Designing a nanobody against acyl carrier protein

An exposed phenylalanine stands out on one helix of the target, an acyl carrier protein from the Terrabacteria group, with a leucine, a methionine and several acidic residues nearby. All structures and binding outcomes here are computed predictions, not measurements.

Target sequence: MLERLQAVIADKLSVEVSEVTPEATFREDLGADSLDLFEVVMGIEEEFGISIENEDLEKIQTVGDALAYITDKQ

Starting nanobody: DVQLVESGGGLVQPGGSLRLSCAASGFTFGESVTGWFRQAPGKEREFIGAINRDGRTGYYEVSEKGRFTISRDNSKNTLYLQMNSLRPEDTAVYYCAAKARRPGGGTETYWGQGTLVTVSS

The predicted pose of the binder on its target:
Amino acid sequence: MLERLQAVIADKLSVEVSEVTPEATFREDLGADSLDLFEVVMGIEEEFGISIENEDLEKIQTVGDALAYITDKQ
Amino acid sequence: DVQLVESGGGLVQPGGSLRLSCAASGFTFGESVTGWFRQAPGKEREFIGAINRDGRTGYYEVSEKGRFTISRDNSKNTLYLQMNSLRPEDTAVYYCAAKARRPGGGTETYWGQGTLVTVSS
Repeated sequence: MLERLQAVIADKLSVEVSEVTPEATFREDLGADSLDLFEVVMGIEEEFGISIENEDLEKIQTVGDALAYITDKQ
Repeated sequence: DVQLVESGGGLVQPGGSLRLSCAASGFTFGESVTGWFRQAPGKEREFIGAINRDGRTGYYEVSEKGRFTISRDNSKNTLYLQMNSLRPEDTAVYYCAAKARRPGGGTETYWGQGTLVTVSS
């Protein structure tokens, strides 16, 4: 699960997968802007077959946060 | 070249409605994520929401939910922002933006010049 998540994020943000650590923040560490984050959300939803609620987006700041969210929704 | 041109801004009274348009060219519009931002005087640019290639929308400000609607017409390469129940605090320059992939790989965010919306009695 983590490996698939890291691949989606690296692809959507055009970063090396080695940079996509569970502790990395999307905005500060990975340099994502708001449109990048929207694309990451879409990639996660497609890859894992889940729906991410708009009000939950504020809770997802790190890669680890995204993993926890995906795990809870599956 | 990528171009984004906003239109539809102007003066409107509190409680009024306004629809903004963003005409796009120079990239594959239907394959991009596009969205709306605004910047009020003296404030940081604020993300309103976005729409993906599948027509799914996301909104970042909960208080804006139900008042603002993002839509898109791929046949016209145009992004829309419908704003209802406008308030003076909605006064800002509204920008459309797109994340477009370059032919050599990678992506960039492209911005329009902005359209001013003033909500005042």

Numbering is sequential along each chain, not by an antibody scheme, and residues are the binder's unless marked as the target's. Initially, Val33, Ala50 and Asn52 surround target Phe38, while framework Phe37 and Phe47 rest against target Ser34. Arg56, Lys99 and Arg101 form salt bridges. Each step modifies the baseline, the best design so far.

Step 1. Problem: Is it true that Thr34Ala/Thr107Asn would leave binding unaffected? Solution: No, predicted binding rises. Before and after, position 34 in CDR1 only grazes target Leu35, and position 107 in CDR3 only grazes target Ser14. Tyr59 gains a backbone hydrogen bond to target Asn54, suggesting an indirect benefit that cannot be assigned to either substitution. Both enter the baseline.

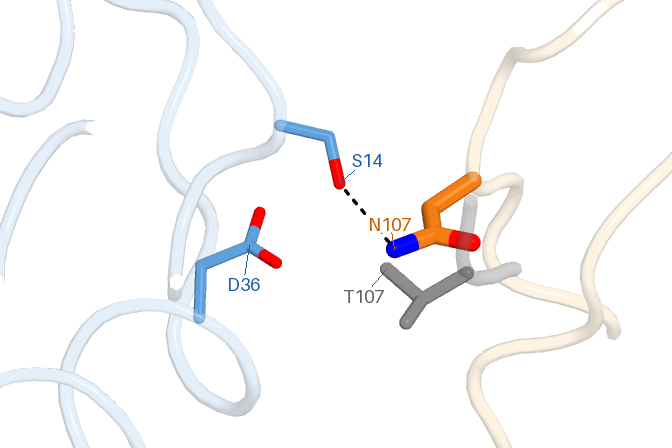
Thr107Asn is shown with the old side chain gray, the new one orange, and target Ser14 and Asp36 blue. Throughout, dashed lines are the polar contacts of just the one model drawn; the description keeps to bonds found in a majority of the models.

Step 2. Problem: Does the nanobody bind better with Arg56Phe/Lys99His? Solution: No, it is predicted to bind worse. In CDR2, Phe56 keeps contact with target Met42 but loses the salt bridge to target Glu45. In CDR3, His99 replaces salt bridges to target Asp33 and Asp36 with hydrogen bonds to target Asp33 and Glu39. Shedding positive charge probably suits this acidic surface poorly.

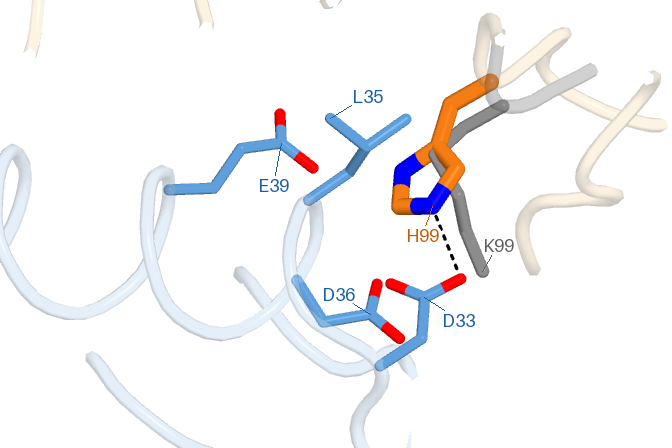
Lys99His is shown with target Asp33, Leu35, Asp36 and Glu39.

Step 3. Problem: Say whether Tyr59Asn/Thr109Trp hurts or helps binding. Solution: It hurts predicted binding greatly. In the baseline, Tyr59 in CDR2 makes a backbone hydrogen bond to target Asn54, and Thr109 in CDR3 hydrogen-bonds to target Asp33. The variant cannot be placed reliably on the target, so crowding by the bulky tryptophan is only a guess.

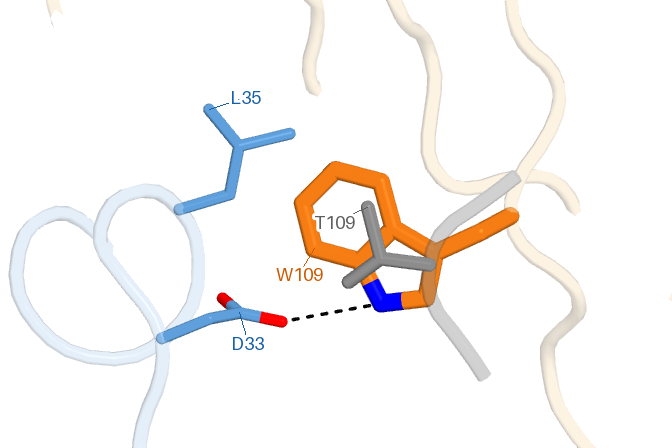
Thr109Trp is shown with target Asp33 and Leu35.

Step 4. Problem: Does the Arg56Thr/Thr57Ile variant gain or lose affinity? Solution: It loses predicted affinity. The shorter Thr56 gives up target Met42 and Glu45, and neighbouring Ile57 merely brushes target Phe38. Asn52 and Tyr59 gain packing, but this apparently fails to offset the losses, which include Tyr59's backbone hydrogen bond and Phe47's contact with target Leu35.

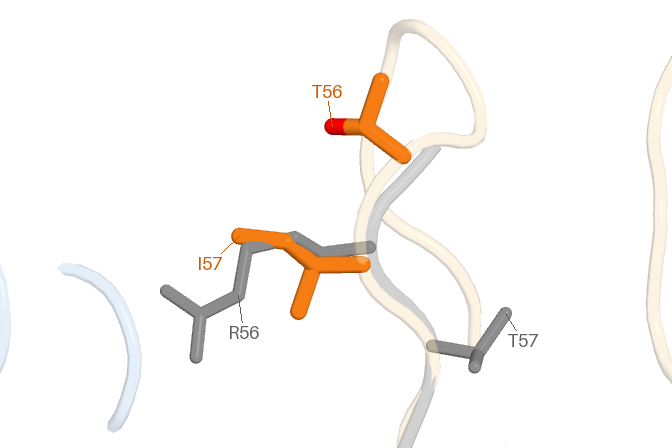
Arg56Thr/Thr57Ile is shown with the old binder laid onto the new pose.

Step 5. Problem: State whether Val33Asn/Gly35Val/Asn107Tyr is favourable or unfavourable for binding. Solution: It is computed to be strongly unfavourable. Val33 in CDR1 normally lies against target Leu35, Phe38 and Glu39, while Gly35 and Asn107 make only glancing contact. No dependable bound structure emerges. A polar group beside hydrophobic residues, or added bulk at the other two positions, could be responsible.

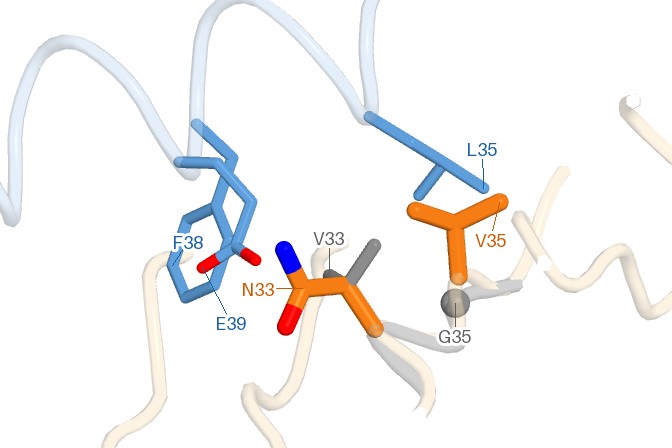
Val33Asn/Gly35Val is laid onto the earlier pose, beside target Leu35, Phe38 and Glu39.

Step 6. Problem: Is Gly30Ser/Gly106Pro/Thr109Lys likely to harm binding? Solution: No, it is predicted to be beneficial. Where threonine offers a hydrogen bond, Lys109 forms salt bridges with target Asp33 and Asp36 and lies against target Leu35. Ser30 makes no lasting contact, and Pro106 just reaches target Ser14. Elsewhere, Arg53 gains a salt bridge to target Glu46. Better charge pairing is a plausible cause, though this step isolates nothing. All three substitutions join the baseline.

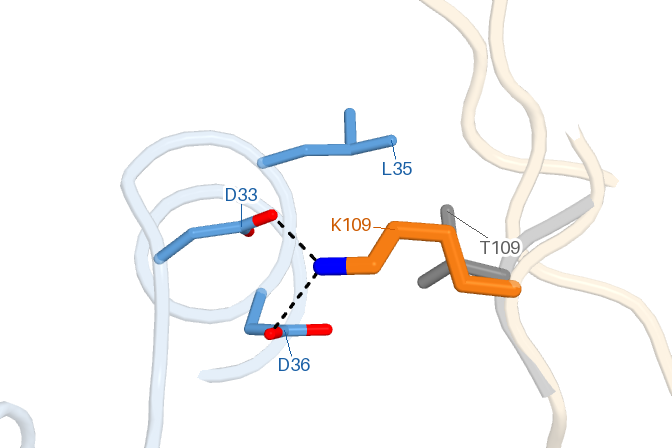
Thr109Lys is shown with target Asp33, Leu35 and Asp36, the old binder laid onto the new pose.

Step 7. Problem: Would Arg56Thr/Asn107Glu/Lys109Thr leave binding unaffected? Solution: No, predicted binding drops sharply. Thr56 loses hold of the target, and Thr109 trades its salt bridges for a hydrogen bond to target Asp36. In the current baseline, Asn107 hydrogen-bonds to target Glu39. Glu107 puts a negative charge beside that acid, which probably costs something despite a new salt bridge to target Lys12.

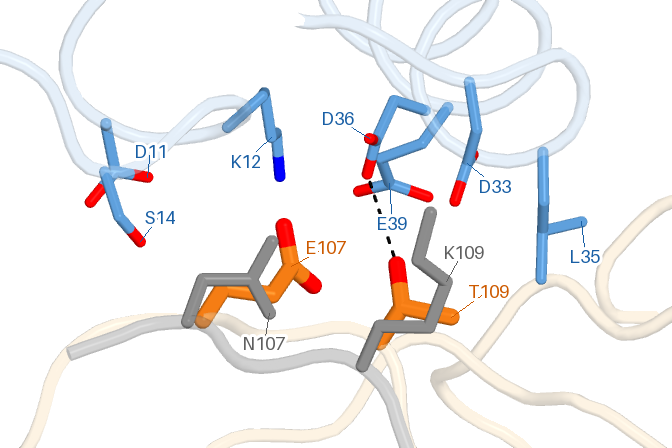
Asn107Glu/Lys109Thr is shown with target Lys12, Ser14, Asp33, Asp36 and Glu39.

Step 8. Problem: Does the nanobody bind better with Val33Ala/Ile51Leu/Arg56His? Solution: No, modelled binding is far worse. Ala33 still meets target Phe38 and Glu39, and position 51 remains marginal. His56 loses arginine's contacts with target Met42, Glu45 and Ile52. Alanine may fill its space less well than valine, but the contacts do not clearly explain so large a drop.

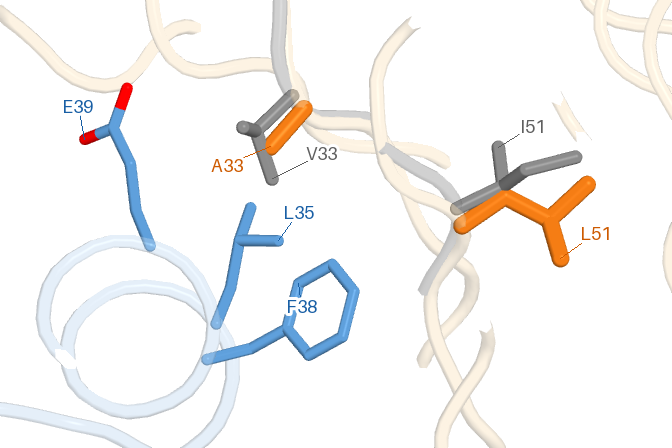
Val33Ala/Ile51Leu is shown with target Leu35, Phe38 and Glu39.

Step 9. Problem: Say whether Arg53Tyr/Arg56Lys/Lys99Tyr hurts or helps binding. Solution: It is predicted to hurt. Tyr53 in CDR2 reduces the salt bridge with target Glu46 to a hydrogen bond. Tyr99 keeps packing and hydrogen-bonds to target Asp36, but loses lysine's salt bridges to target Asp36 and Glu39. Lys56, although positive, finds no stable partner. Neutral hydroxyls seem a poor exchange for charges here.

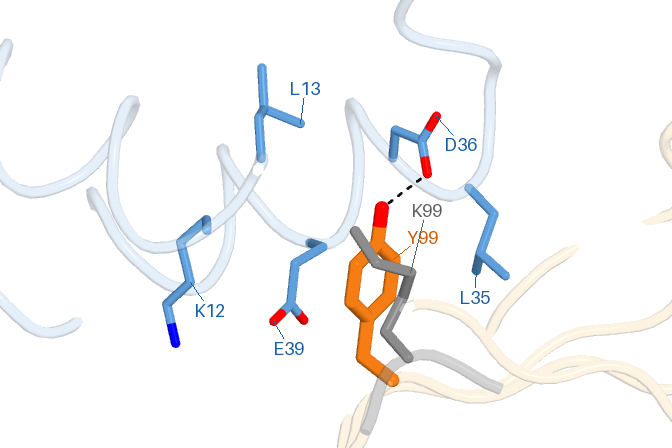
Lys99Tyr is shown with target Lys12, Leu35, Asp36 and Glu39.

Step 10. Problem: Does the Ala50Gln/Arg56Leu variant gain or lose affinity? Solution: It loses a great deal of predicted affinity. Ala50 in CDR2 sits directly against target Phe38, where a longer, polar glutamine may not fit, and leucine cannot reproduce the polar contacts of Arg56. The variant has no trustworthy placement, so both explanations remain tentative.

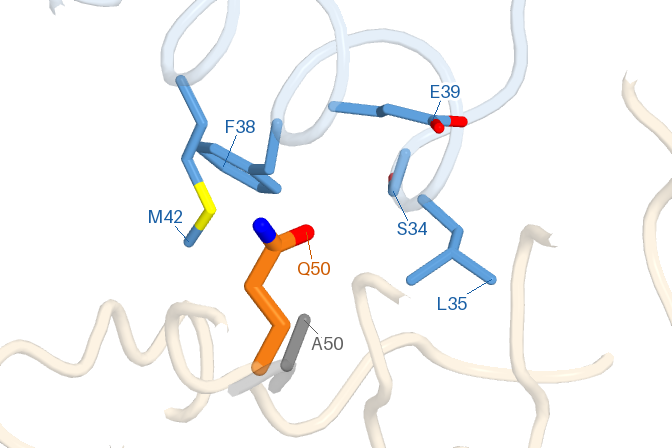
Ala50Gln is shown with target Leu35, Phe38 and Met42.

Step 11. Problem: State whether Arg53Ala/Lys109Thr is favourable or unfavourable for binding. Solution: The prediction is unfavourable. Ala53 cannot reach target Glu46, and Thr109 keeps only a hydrogen bond to target Asp33 in place of lysine's salt bridges. Lys99 also loses its pairing with target Glu39. The result fits a preference for positive charge, without separating the two positions.

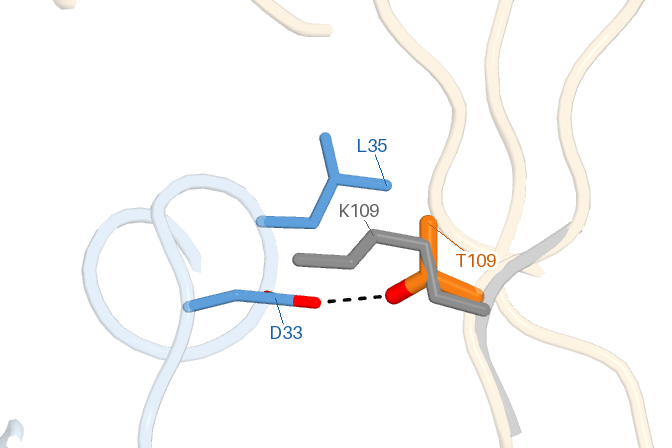
Lys109Thr is shown with target Asp33 and Leu35, the old binder laid onto the new pose.

Step 12. Problem: Is Ala34Leu/Arg56Asn likely to harm binding? Solution: No, it is expected to be about neutral. Leu34, like alanine, hardly meets target Leu35. Asn56 gives up target Met42, Glu45 and Ile52 and only skims target Phe38. Unless Leu34 compensates, Arg56 matters less than its contacts suggest, so earlier losses may owe more to the accompanying substitutions. The baseline stays.

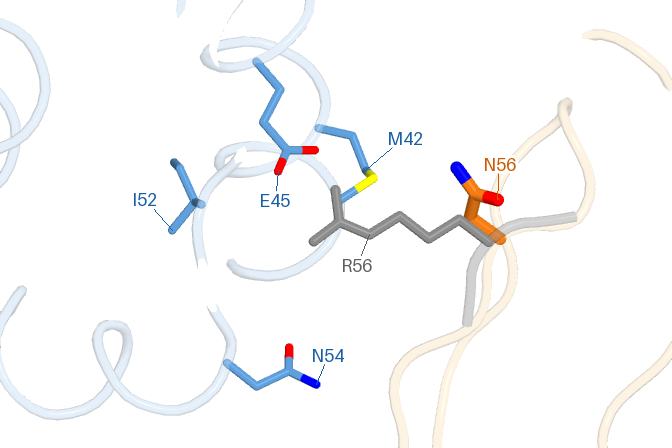
Arg56Asn is shown with target Met42, Glu45, Ile52 and Asn54.

Step 13. Problem: Is it true that Arg56Thr/Lys109Thr would leave binding unaffected? Solution: No, computed binding drops. Thr56 again loses arginine's contacts, and Thr109 exchanges the salt bridges to target Asp33 and Asp36 for a hydrogen bond to the former. Since step 12 tolerates losing the Arg56 contacts, removal of Lys109 is the likelier cause.

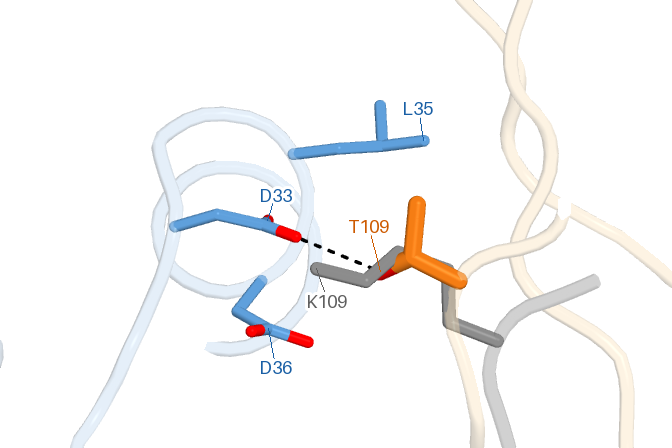
Lys109Thr is shown with target Asp33, Leu35 and Asp36.

Step 14. Problem: Does the nanobody bind better with Arg56Tyr/Lys99Thr? Solution: No, it is predicted to bind far worse. Tyr56 makes no lasting contact. Thr99 still touches target Leu35 and hydrogen-bonds to target Glu39, but loses lysine's salt bridges and its hydrogen bond to the backbone of target Lys12. A short, neutral side chain probably serves this acidic patch poorly.

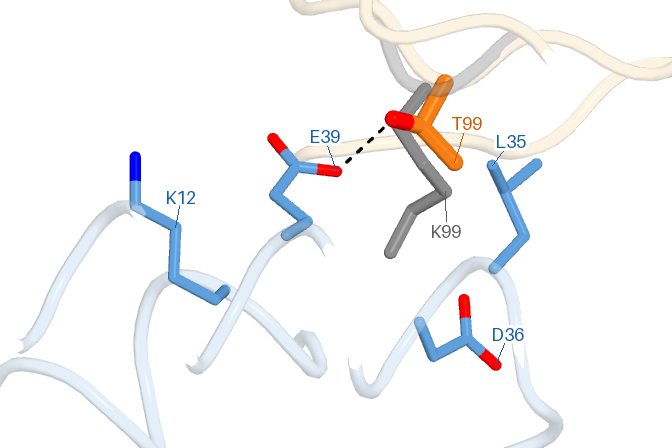
Lys99Thr is shown with target Lys12, Leu35, Asp36 and Glu39.

Step 15. Problem: Say whether Gly58Thr hurts or helps binding. Solution: It helps predicted binding. Thr58 in CDR2 only brushes target Phe38, as glycine does, and adds a faint touch on target Asn54. Its neighbours change more: Thr57 settles against target Phe38 and Met42, and Tyr59 against target Phe38. This packing apparently outweighs Arg56 losing target Met42 and Glu45. Gly58Thr joins the baseline.

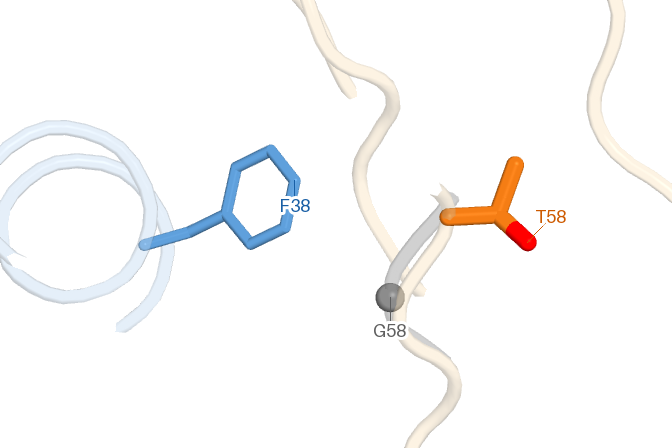
Gly58Thr is shown with target Phe38.

Step 16. Problem: Does the Ala50Val/Asn52Gln variant gain or lose affinity? Solution: Its predicted affinity falls steeply. Val50 keeps target Phe38 and adds target Leu35, while Gln52 keeps target Met42 but leaves the phenylalanine. Val33 and Thr57 lose that ring too. The larger CDR2 side chains may pry apart a snug fit.

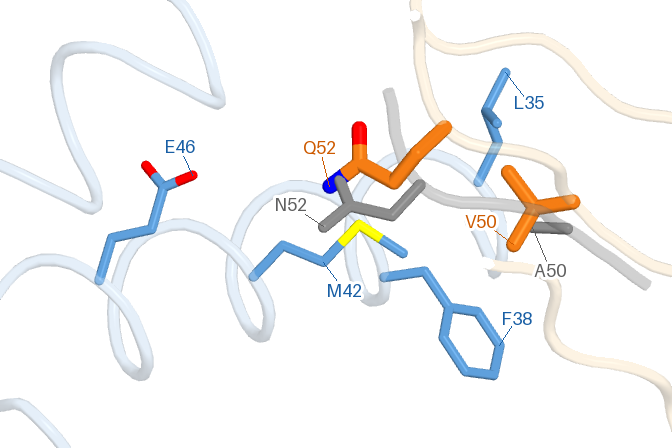
Ala50Val/Asn52Gln is shown with target Leu35, Phe38, Met42 and Glu46.

Step 17. Problem: State whether Asn107Glu is favourable or unfavourable for binding. Solution: It is modelled as unfavourable. The backbone hydrogen bond to target Ser14 survives, but hydrogen bonds to target Glu39 and the backbone of target Lys12 disappear. Glutamate lacks asparagine's donor group and likely repels target Glu39. Tested alone here, it may also explain why step 7 fares worse than step 13.

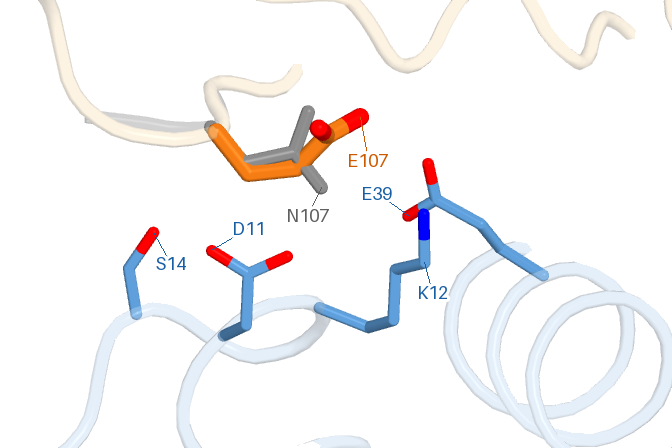
Asn107Glu is shown with target Asp11, Lys12, Ser14 and Glu39.

The best design is the step 15 baseline, Gly30Ser/Thr34Ala/Gly58Thr/Gly106Pro/Thr107Asn/Thr109Lys. Its predicted binding is far better than the starting nanobody's, with moderate confidence in the modelled interface.

Final sequence: DVQLVESGGGLVQPGGSLRLSCAASGFTFSESVAGWFRQAPGKEREFIGAINRDGRTTYYEVSEKGRFTISRDNSKNTLYLQMNSLRPEDTAVYYCAAKARRPGGPNEKYWGQGTLVTVSS

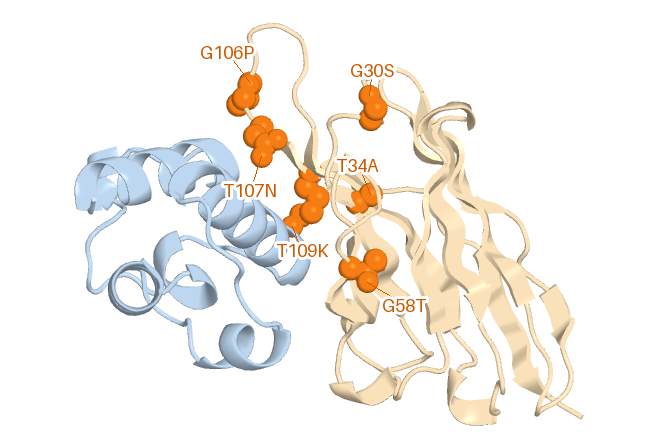
The final complex shows the target in pale blue, the binder in pale orange and the substituted side chains as orange spheres.

The predictions favour close packing around target Leu35, Phe38 and Met42. Framework Phe37 and Phe47 cover the leucine, while compact Val33, Ala50, Asn52 and Thr57 join aromatic Tyr59 around the phenylalanine, helped indirectly by Thr58. Around this centre, they favour long, positive side chains: Lys99 and Lys109 for target Asp33, Asp36 and Glu39, and Arg53 for target Glu46. Arg101 pairs with target Asp11 but is never varied. Position 107 appears to suit a neutral hydrogen-bond donor, whereas the Arg56 salt bridge looks dispensable. The predictions argue against glutamate at 107 and, from combined substitutions only, against replacing Val33, enlarging residues 50 and 52, or removing the charges at 99 and 109.